Engineer: Which surface of the target does this minibinder cover? The target is an ATP-dependent DNA ligase-like protein from Bacillaceae, and the binder has 92 residues.

Target sequence: MVTHCQYFEAIKQHELEGIVQKKADSKYQINKRSHDWLKVINYQYEDVYISGLRKDEFGLLLNFDNGRYAGLLEFMSQVNRKEFYKQYRDYIVEENDKFIYLDPKLKAKVKYRNLTKKGLLRIPSFVKWAN

Starting binder: PEIKEINGKPTIVVKSVKEMIELIKKFAKKNGLEDNLEVEFDTSDEVDENGRKYRAFTANVMVDLPDEVYDDPEKITEAKKRLQKAMIEFVQ

This is the structural model for those sequences.
Amino acid sequence: MVTHCQYFEAIKQHELEGIVQKKADSKYQINKRSHDWLKVINYQYEDVYISGLRKDEFGLLLNFDNGRYAGLLEFMSQVNRKEFYKQYRDYIVEENDKFIYLDPKLKAKVKYRNLTKKGLLRIPSFVKWAN
Amino acid sequence: PEIKEINGKPTIVVKSVKEMIELIKKFAKKNGLEDNLEVEFDTSDEVDENGRKYRAFTANVMVDLPDEVYDDPEKITEAKKRLQKAMIEFVQ
Repeated sequence: MVTHCQYFEAIKQHELEGIVQKKADSKYQINKRSHDWLKVINYQYEDVYISGLRKDEFGLLLNFDNGRYAGLLEFMSQVNRKEFYKQYRDYIVEENDKFIYLDPKLKAKVKYRNLTKKGLLRIPSFVKWAN
Repeated sequence: PEIKEINGKPTIVVKSVKEMIELIKKFAKKNGLEDNLEVEFDTSDEVDENGRKYRAFTANVMVDLPDEVYDDPEKITEAKKRLQKAMIEFVQ
């Protein structure tokens, strides 16, 4: 069984010039040749509301429009994370030691490949604000 | 590649996109993830604390998890920590 998604981060790359392309809406499979990393995967899209955030590291709890839990968003550009962190405090409704829960007013478009058997977004990624 | 503590967490720091891609490929091969591991790139133009402009390059490494893990955001958090630990150990 293959599990887990995760995380390589190049924190700074001064003077890096575009060897690798950089579209947020692209996925690359590692076992492919390098030109495959430019292919656009056909994603499905959903509008969701942000209903909370994880305290230990970045992660946003999502709800569907009907209020049902939609999944955990872990993939979002640093620019959009900074924008979220500037405003989320106005929406806090409660918190525990792991999550801060928000009034679900912040709307976003996310992309995903498929749903889990229970209808949750599988590996959602932030696309844009949808307010 | 180096491991540095940035904002209180261990972070793998690479000197180039090529180095980052090669590390991800080697990690995937060692762990049998070659067919199931996907990478999503994001770039942003940033300014450091000295006002110097630079381009940040982020690779989001994604592997699908069993459905029952997605039901619980705490289980996703645990799985992510295990993956991060495995990647740090692989670099060391």

Analyst: It covers hydrophobic spots, including the target's Phe8, Leu72, Phe75 and Ile123, and charged ones around its Arg54, Glu57 and Arg122. The complexes are computer models, so every structure and binding outcome here is predicted, not measured.

Engineer: Each trial mutates the best binder so far, the parent sequence. What comes of changing isoleucine 76 to valine and lysine 80 to arginine?

Analyst: Predicted binding is stronger, and this becomes the parent sequence. Both sit in the binder's third helix. Val76 still rests against the target's Leu72. Arg80 keeps lysine's salt bridge to target Glu57 and loses the one to Glu74, but also reaches Met1 and hydrogen-bonds to the Val2 backbone. Arginine's broader charged tip may help, though neither mutation is tested alone.

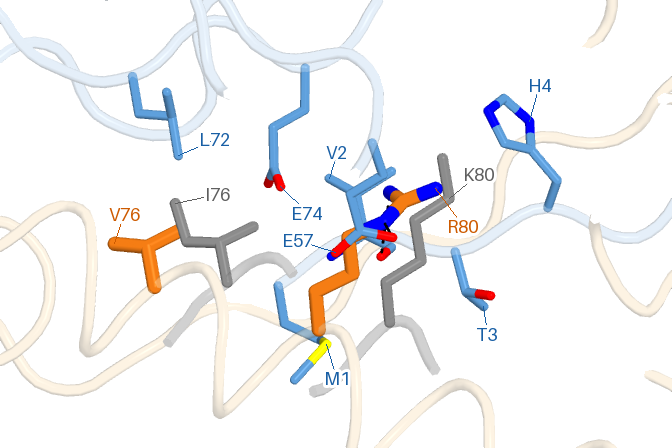
Isoleucine 76 to valine and lysine 80 to arginine, with old side chains gray, new ones orange, and target residues including Val2, Glu57 and Leu72 blue. In every panel, a dashed line is a polar contact in that particular model; a bond that most other predictions lack is treated as absent in the text.

Engineer: What about lysine 4 to glutamate with glutamate 40 to isoleucine?

Analyst: Predicted affinity is about the same, so the parent sequence stays. Position 4, in the first strand, has no stable target contact either way. In the third strand, position 40 trades a salt bridge with target Lys111 for packing against Lys27, perhaps an even exchange.

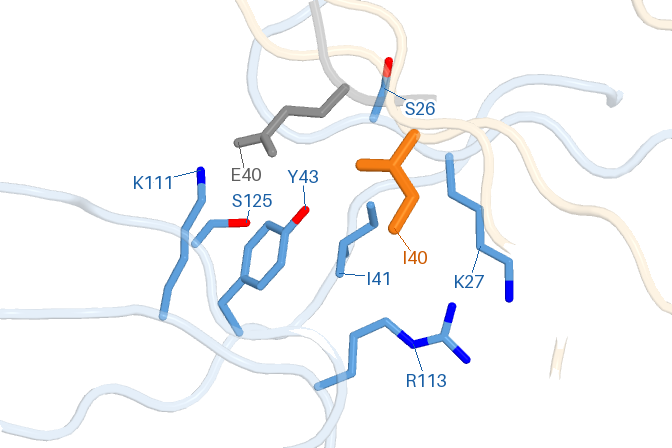
Glutamate 40 to isoleucine, with target Lys27 and Lys111.

Engineer: And lysine 15 to histidine with serine 16 to tyrosine?

Analyst: The pair is predicted to be harmless, but brings no gain and is dropped. These loop positions only graze the target beforehand. Afterward His15 brushes target Ile11, and the large Tyr16 ring finds no lasting partner.

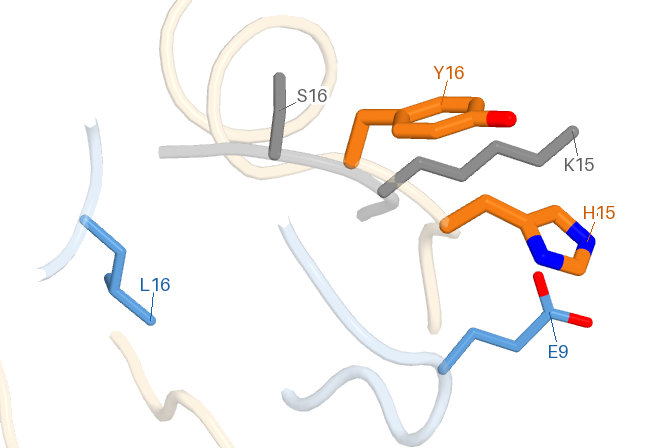
Lysine 15 to histidine and serine 16 to tyrosine, with target Glu9 and Leu16.

Engineer: How do aspartate 67 to serine and threonine 77 to arginine fare?

Analyst: Predicted binding is far weaker, and both are discarded. In the parent sequence, Asp67 of the second helix forms a salt bridge with target Arg122 and a hydrogen bond to the Lys117 backbone. Thr77, in the third helix, hydrogen-bonds to target Arg54. The mutant cannot be placed reliably, so its contacts are unknown. Losing the acid could hurt, as could putting a positive charge beside Arg54.

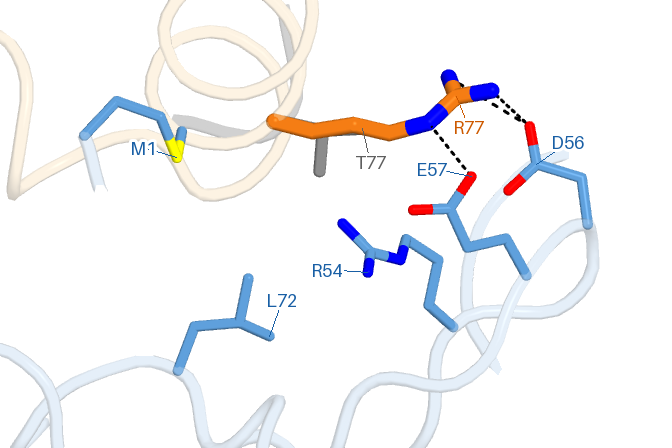
Threonine 77 to arginine, with target Arg54, Asp56 and Glu57.

Engineer: Suppose we change asparagine 60 to tyrosine and aspartate 64 to glutamine?

Analyst: Predicted binding hardly changes, and neither is kept. Tyr60, in the fourth strand, stays against target Phe75 but lacks asparagine's hydrogen bond to His4. In the following loop, Gln64 gives up the salt bridge to target Arg122 and the contact with Ile123, suggesting these are dispensable here.

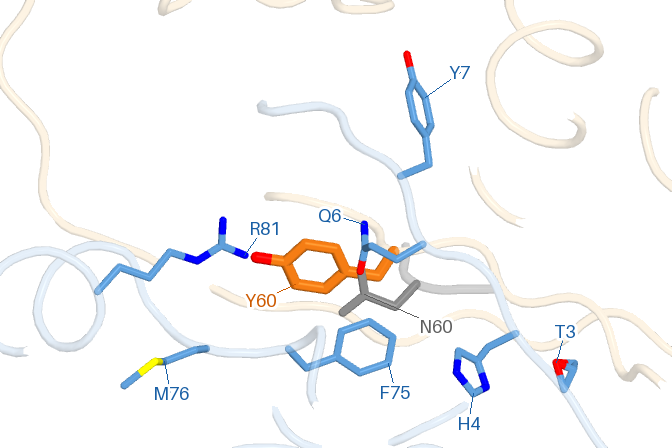
Asparagine 60 to tyrosine, with target His4 and Phe75.

Engineer: What does asparagine 60 to aspartate do alone?

Analyst: It leaves predicted affinity about level and is not adopted. Asp60 still touches target Phe75 and exchanges the His4 hydrogen bond for contact with Val2. Its new charge forms no salt bridge in this model.

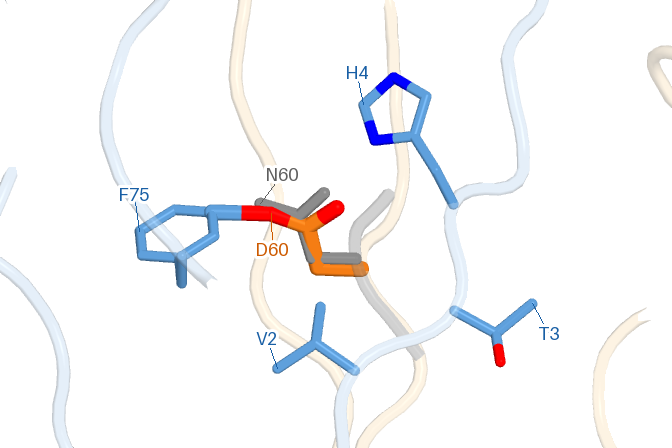
Asparagine 60 to aspartate, with target Val2, His4 and Phe75.

Engineer: And phenylalanine 41 to tyrosine with lysine 81 to methionine?

Analyst: This is neither a better nor a poorer predicted binder, so the parent sequence stands. The binder shifts, and its third-strand ring at 41 moves from target Trp37 to Tyr28. In the third helix, uncharged Met81 loses the salt bridge to target Asp56 and lies against Glu57. A new bridge from binder Lys9 to that glutamate may compensate.

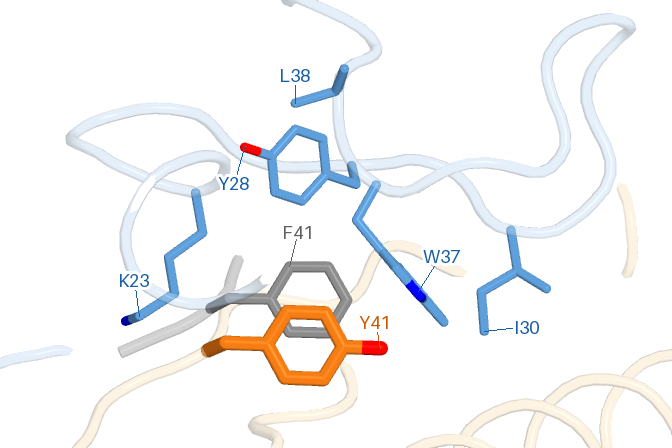
Phenylalanine 41 to tyrosine, with target Tyr28 and Trp37.

Engineer: What happens with lysine 25 to proline?

Analyst: The mutation is predicted to be harmless, though it is not retained. Proline can strain a helix, and this one sits in the binder's first. The binder does settle differently, but Pro25 meets target Trp37 as lysine does.

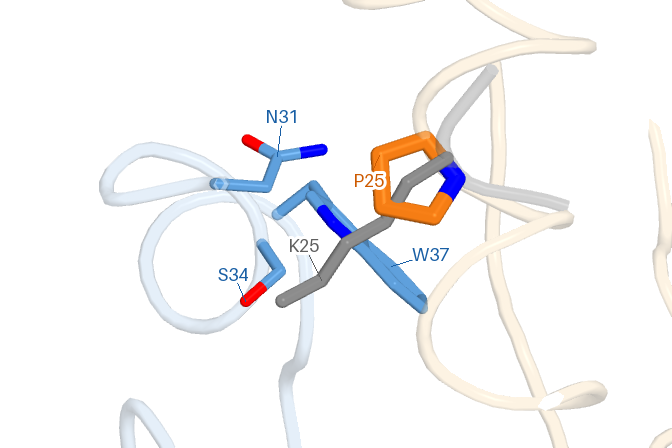
Lysine 25 to proline, with target Trp37 and the old binder overlaid on the new pose.

Engineer: How about lysine 9 to asparagine and aspartate 64 to tyrosine?

Analyst: Predicted binding is much the same, and the parent sequence remains. The binder shifts, and position 9 in its second strand loses a hydrogen bond to the target's Asp56 backbone. Tyr64 lies against target Arg122 without a salt bridge, again suggesting that this position need not be acidic.

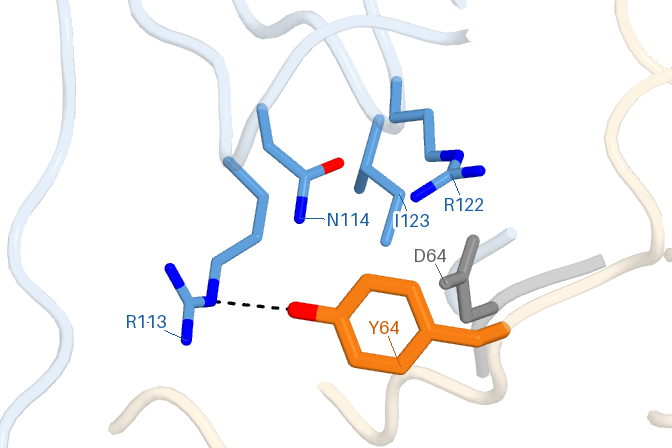
Aspartate 64 to tyrosine, with target Arg113, Arg122 and Ile123.

Engineer: What follows from lysine 53 to tyrosine and methionine 62 to glutamine?

Analyst: Predicted affinity increases, and both fourth-strand mutations are carried forward. Their own contacts do not explain it: Lys53 skims target Ala10 while Tyr53 has no steady partner, and Gln62 keeps target Phe75 but loses Ile123. The gain may be indirect, since binder Glu38 and Glu40 now both meet target Phe75.

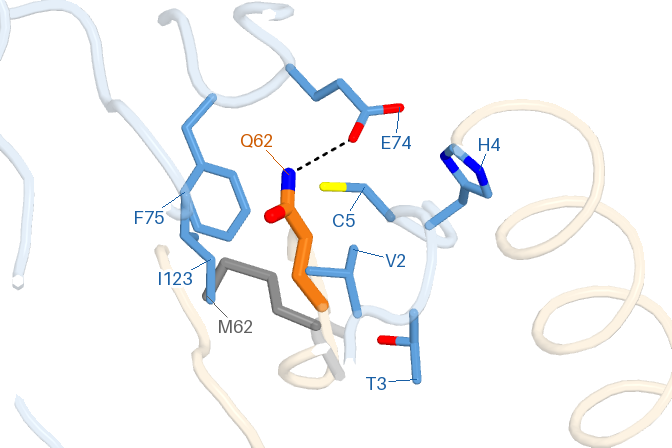
Methionine 62 to glutamine, with target Glu74, Phe75 and Ile123.

Engineer: And aspartate 42 to serine with phenylalanine 57 to arginine?

Analyst: Together they are predicted to weaken binding and are rejected. Asp42, in the third strand, touches target Ser77 and hydrogen-bonds to the Gln78 backbone, while the shorter serine does neither. Arg57, in the fourth strand, picks up target Tyr7, but the binder shifts and its Glu38 leaves target Phe75 and Ile123. Those lost third-strand contacts may be the cost, and either mutation could be responsible.

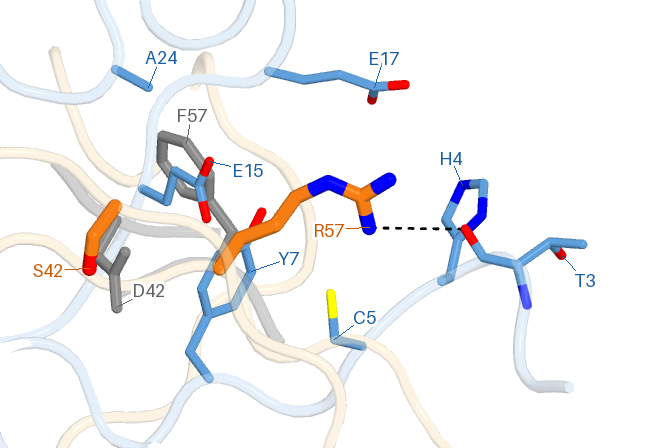
Aspartate 42 to serine and phenylalanine 57 to arginine, with target His4 and Tyr7 and the old binder overlaid on the new pose.

Engineer: What is the effect of threonine 77 to serine?

Analyst: Predicted affinity holds steady, and threonine stays. Although the binder moves and this position packs less against target Arg54, serine preserves the hydrogen bond. The hydroxyl seems to matter more than threonine's methyl group.

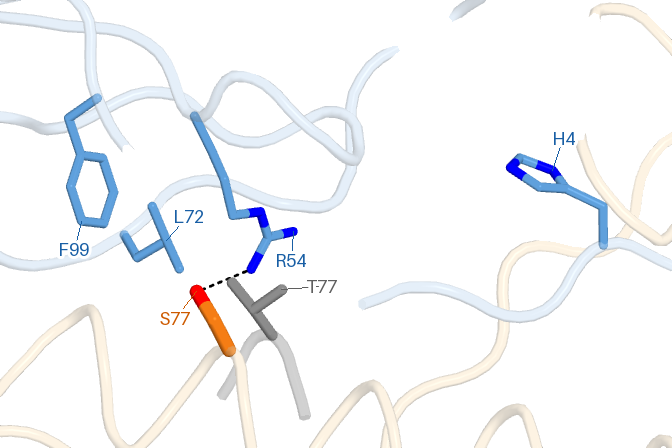
Threonine 77 to serine, with target Arg54 and Leu72.

Engineer: How about serine 44 to asparagine and proline 66 to valine?

Analyst: That makes a poorer predicted binder, which is set aside. The contacts offer no clear cause: position 44 in the third strand touches target Gln78 either way, and loop position 66 has no regular partner before or after. The binder does shift, so proline's rigidity may help position the loop, but this pair cannot establish that.

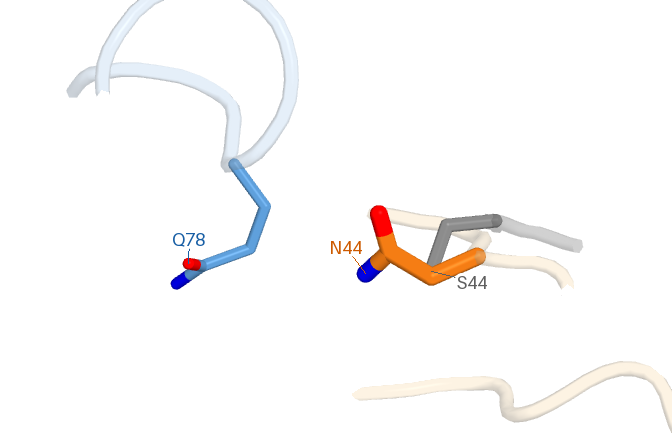
Serine 44 to asparagine, with target Gln78 and the old binder overlaid on the new pose.

Engineer: And leucine 65 to glutamine?

Analyst: It is predicted to strengthen binding and joins the parent sequence. This loop position makes a backbone hydrogen bond to target Arg122 with either side chain. The new contact is farther along, between binder Pro73 and target Leu72, so glutamine may act by adjusting how the nearby helices sit.

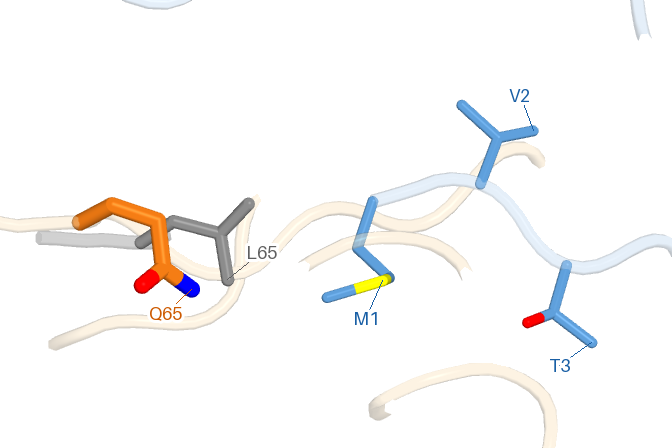
Leucine 65 to glutamine, with target Met1, Val2 and Thr3.

Engineer: What does isoleucine 6 to tyrosine do?

Analyst: Predicted binding is essentially unchanged, so isoleucine remains. Both side chains only skim target Gln6 from the first strand. Elsewhere, new packing against target Leu16 and Val20 may offset lost backbone hydrogen bonds to Gln6.

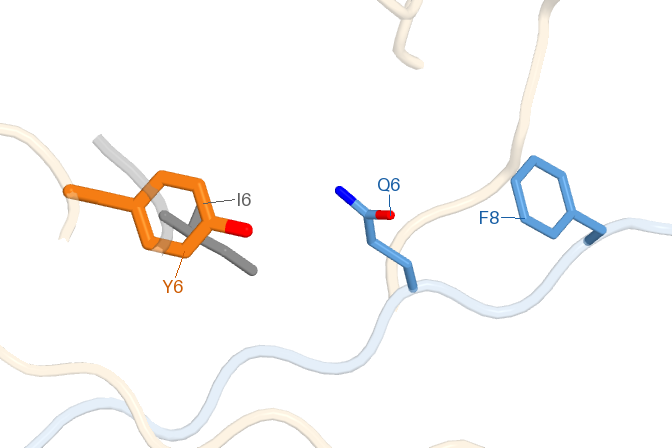
Isoleucine 6 to tyrosine, with target Gln6 and Phe8.

Engineer: Suppose we change arginine 80 to lysine and leucine 83 to isoleucine?

Analyst: Predicted affinity decreases, and the parent sequence is kept. Lys80 still touches target Glu57, but its salt bridge goes to Glu74 instead. Along the same helix, position 83 loses a faint contact with target Thr3. Backbone pairing with target Cys5 and Gln6 also disappears. This fits a preference for arginine at 80 without isolating it.

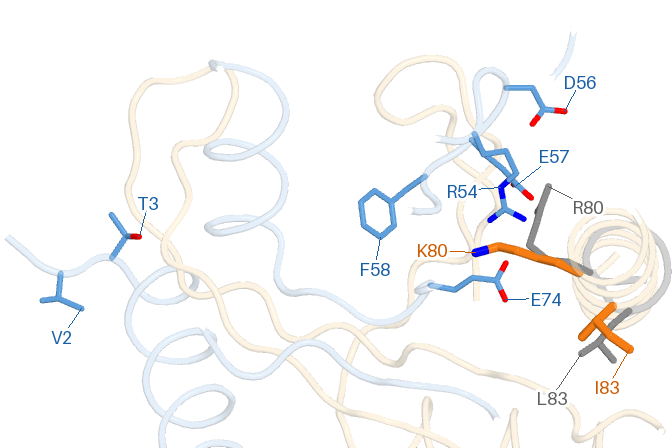
Arginine 80 to lysine and leucine 83 to isoleucine, with target Thr3, Glu57 and Glu74.

Engineer: How does asparagine 60 to aspartate fare in the current parent sequence?

Analyst: Here it is predicted to be helpful, and it is carried forward. Asp60 keeps the contact with target Phe75 and adds a salt bridge to Arg81. Elsewhere, binder Asp71 gains target Leu120, while backbone bonds to Gln6 are lost. The bridge is absent from the earlier, neutral trial, suggesting that the acid pays off only when the surrounding design lets it reach a positive partner.

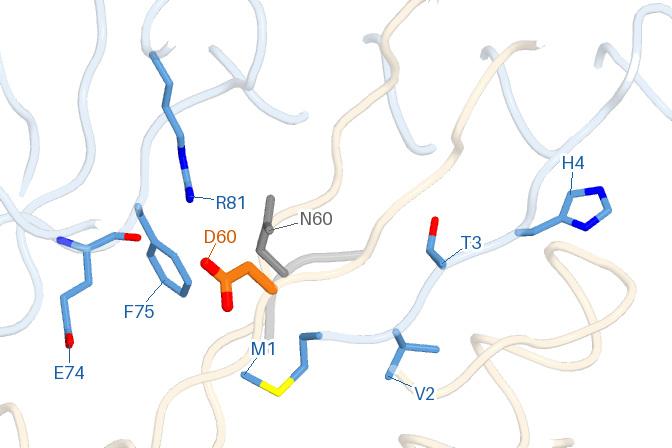
Asparagine 60 to aspartate, with target Phe75 and Arg81.

Engineer: What about arginine 80 to glutamine?

Analyst: The mutation is predicted to be harmful, so arginine stays. Gln80 hydrogen-bonds to target Arg54 and Glu57, touches Met1, and removes a positive charge from beside Arg54. Being neutral, however, it cannot form the Glu57 salt bridge, which seems to outweigh those gains.

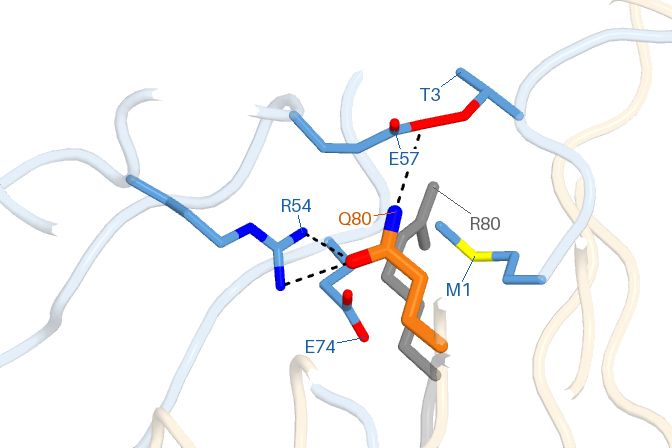
Arginine 80 to glutamine, with target Met1, Arg54 and Glu57.

Engineer: And valine 14 to isoleucine with arginine 80 to serine?

Analyst: Predicted binding is weaker, and neither is adopted. Loop residue Val14 lies against target Val2 and makes backbone hydrogen bonds with Thr3 and His4, whereas the bulkier isoleucine merely brushes Gln6 and Tyr7. Ser80 hydrogen-bonds to target Glu74 and the Met1 backbone but loses the Glu57 bridge. Either loss could account for the result.

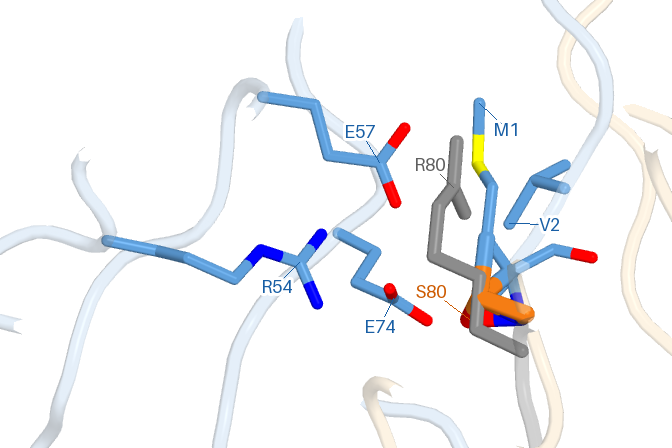
Arginine 80 to serine, with target Met1, Glu57 and Glu74.

Engineer: Which design comes out best overall?

Analyst: The one combining lysine 53 to tyrosine, asparagine 60 to aspartate, methionine 62 to glutamine, leucine 65 to glutamine, isoleucine 76 to valine and lysine 80 to arginine. It is a far better predicted binder than the starting design, and its interface is modelled with confidence.

Final binder: PEIKEINGKPTIVVKSVKEMIELIKKFAKKNGLEDNLEVEFDTSDEVDENGRYYRAFTADVQVDQPDEVYDDPEKVTEARKRLQKAMIEFVQ

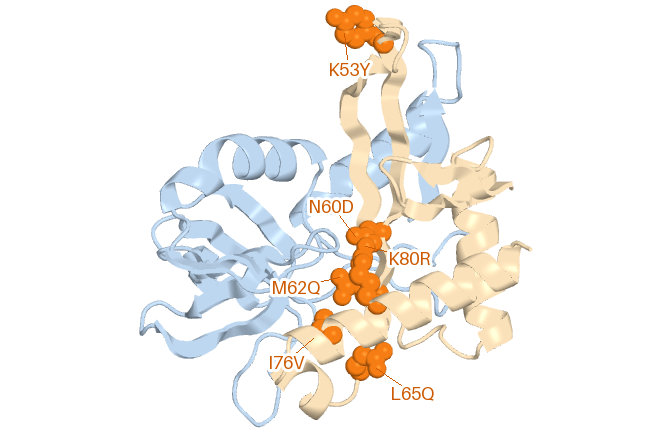
The whole final complex, with the target pale blue, the binder pale orange, and side chains that differ from the start as orange spheres.

Engineer: So what does this target want from a binder?

Analyst: The predictions favor well-placed complementary charges: arginine at binder position 80 facing target Glu57, and aspartate at 60 where it can reach target Arg81. They also favor glutamine at 65 and, as a pair, tyrosine at 53 with glutamine at 62, for less clear reasons. A small hydroxyl side chain at 77 appears to suit target Arg54, and an acid at 67 to suit target Arg122.

Packing and backbone pairing complete the modelled interface. Binder Pro73 and Val76 cover target Leu72, and the binder's aromatic Phe41 sits against target Tyr28 and Trp37. Binder Ile12, Val14, Phe57 and Ala59 pair with the backbone of the target's N-terminal stretch, though that pairing varies between models.

The predictions argue against replacing the binder's Arg80, and most strongly against combining serine at 67 with arginine at 77. They also disfavor the paired mutations tried at 42 and 57 and at 44 and 66. Larger rings at fringe positions such as 6 and 16 bring no predicted gain.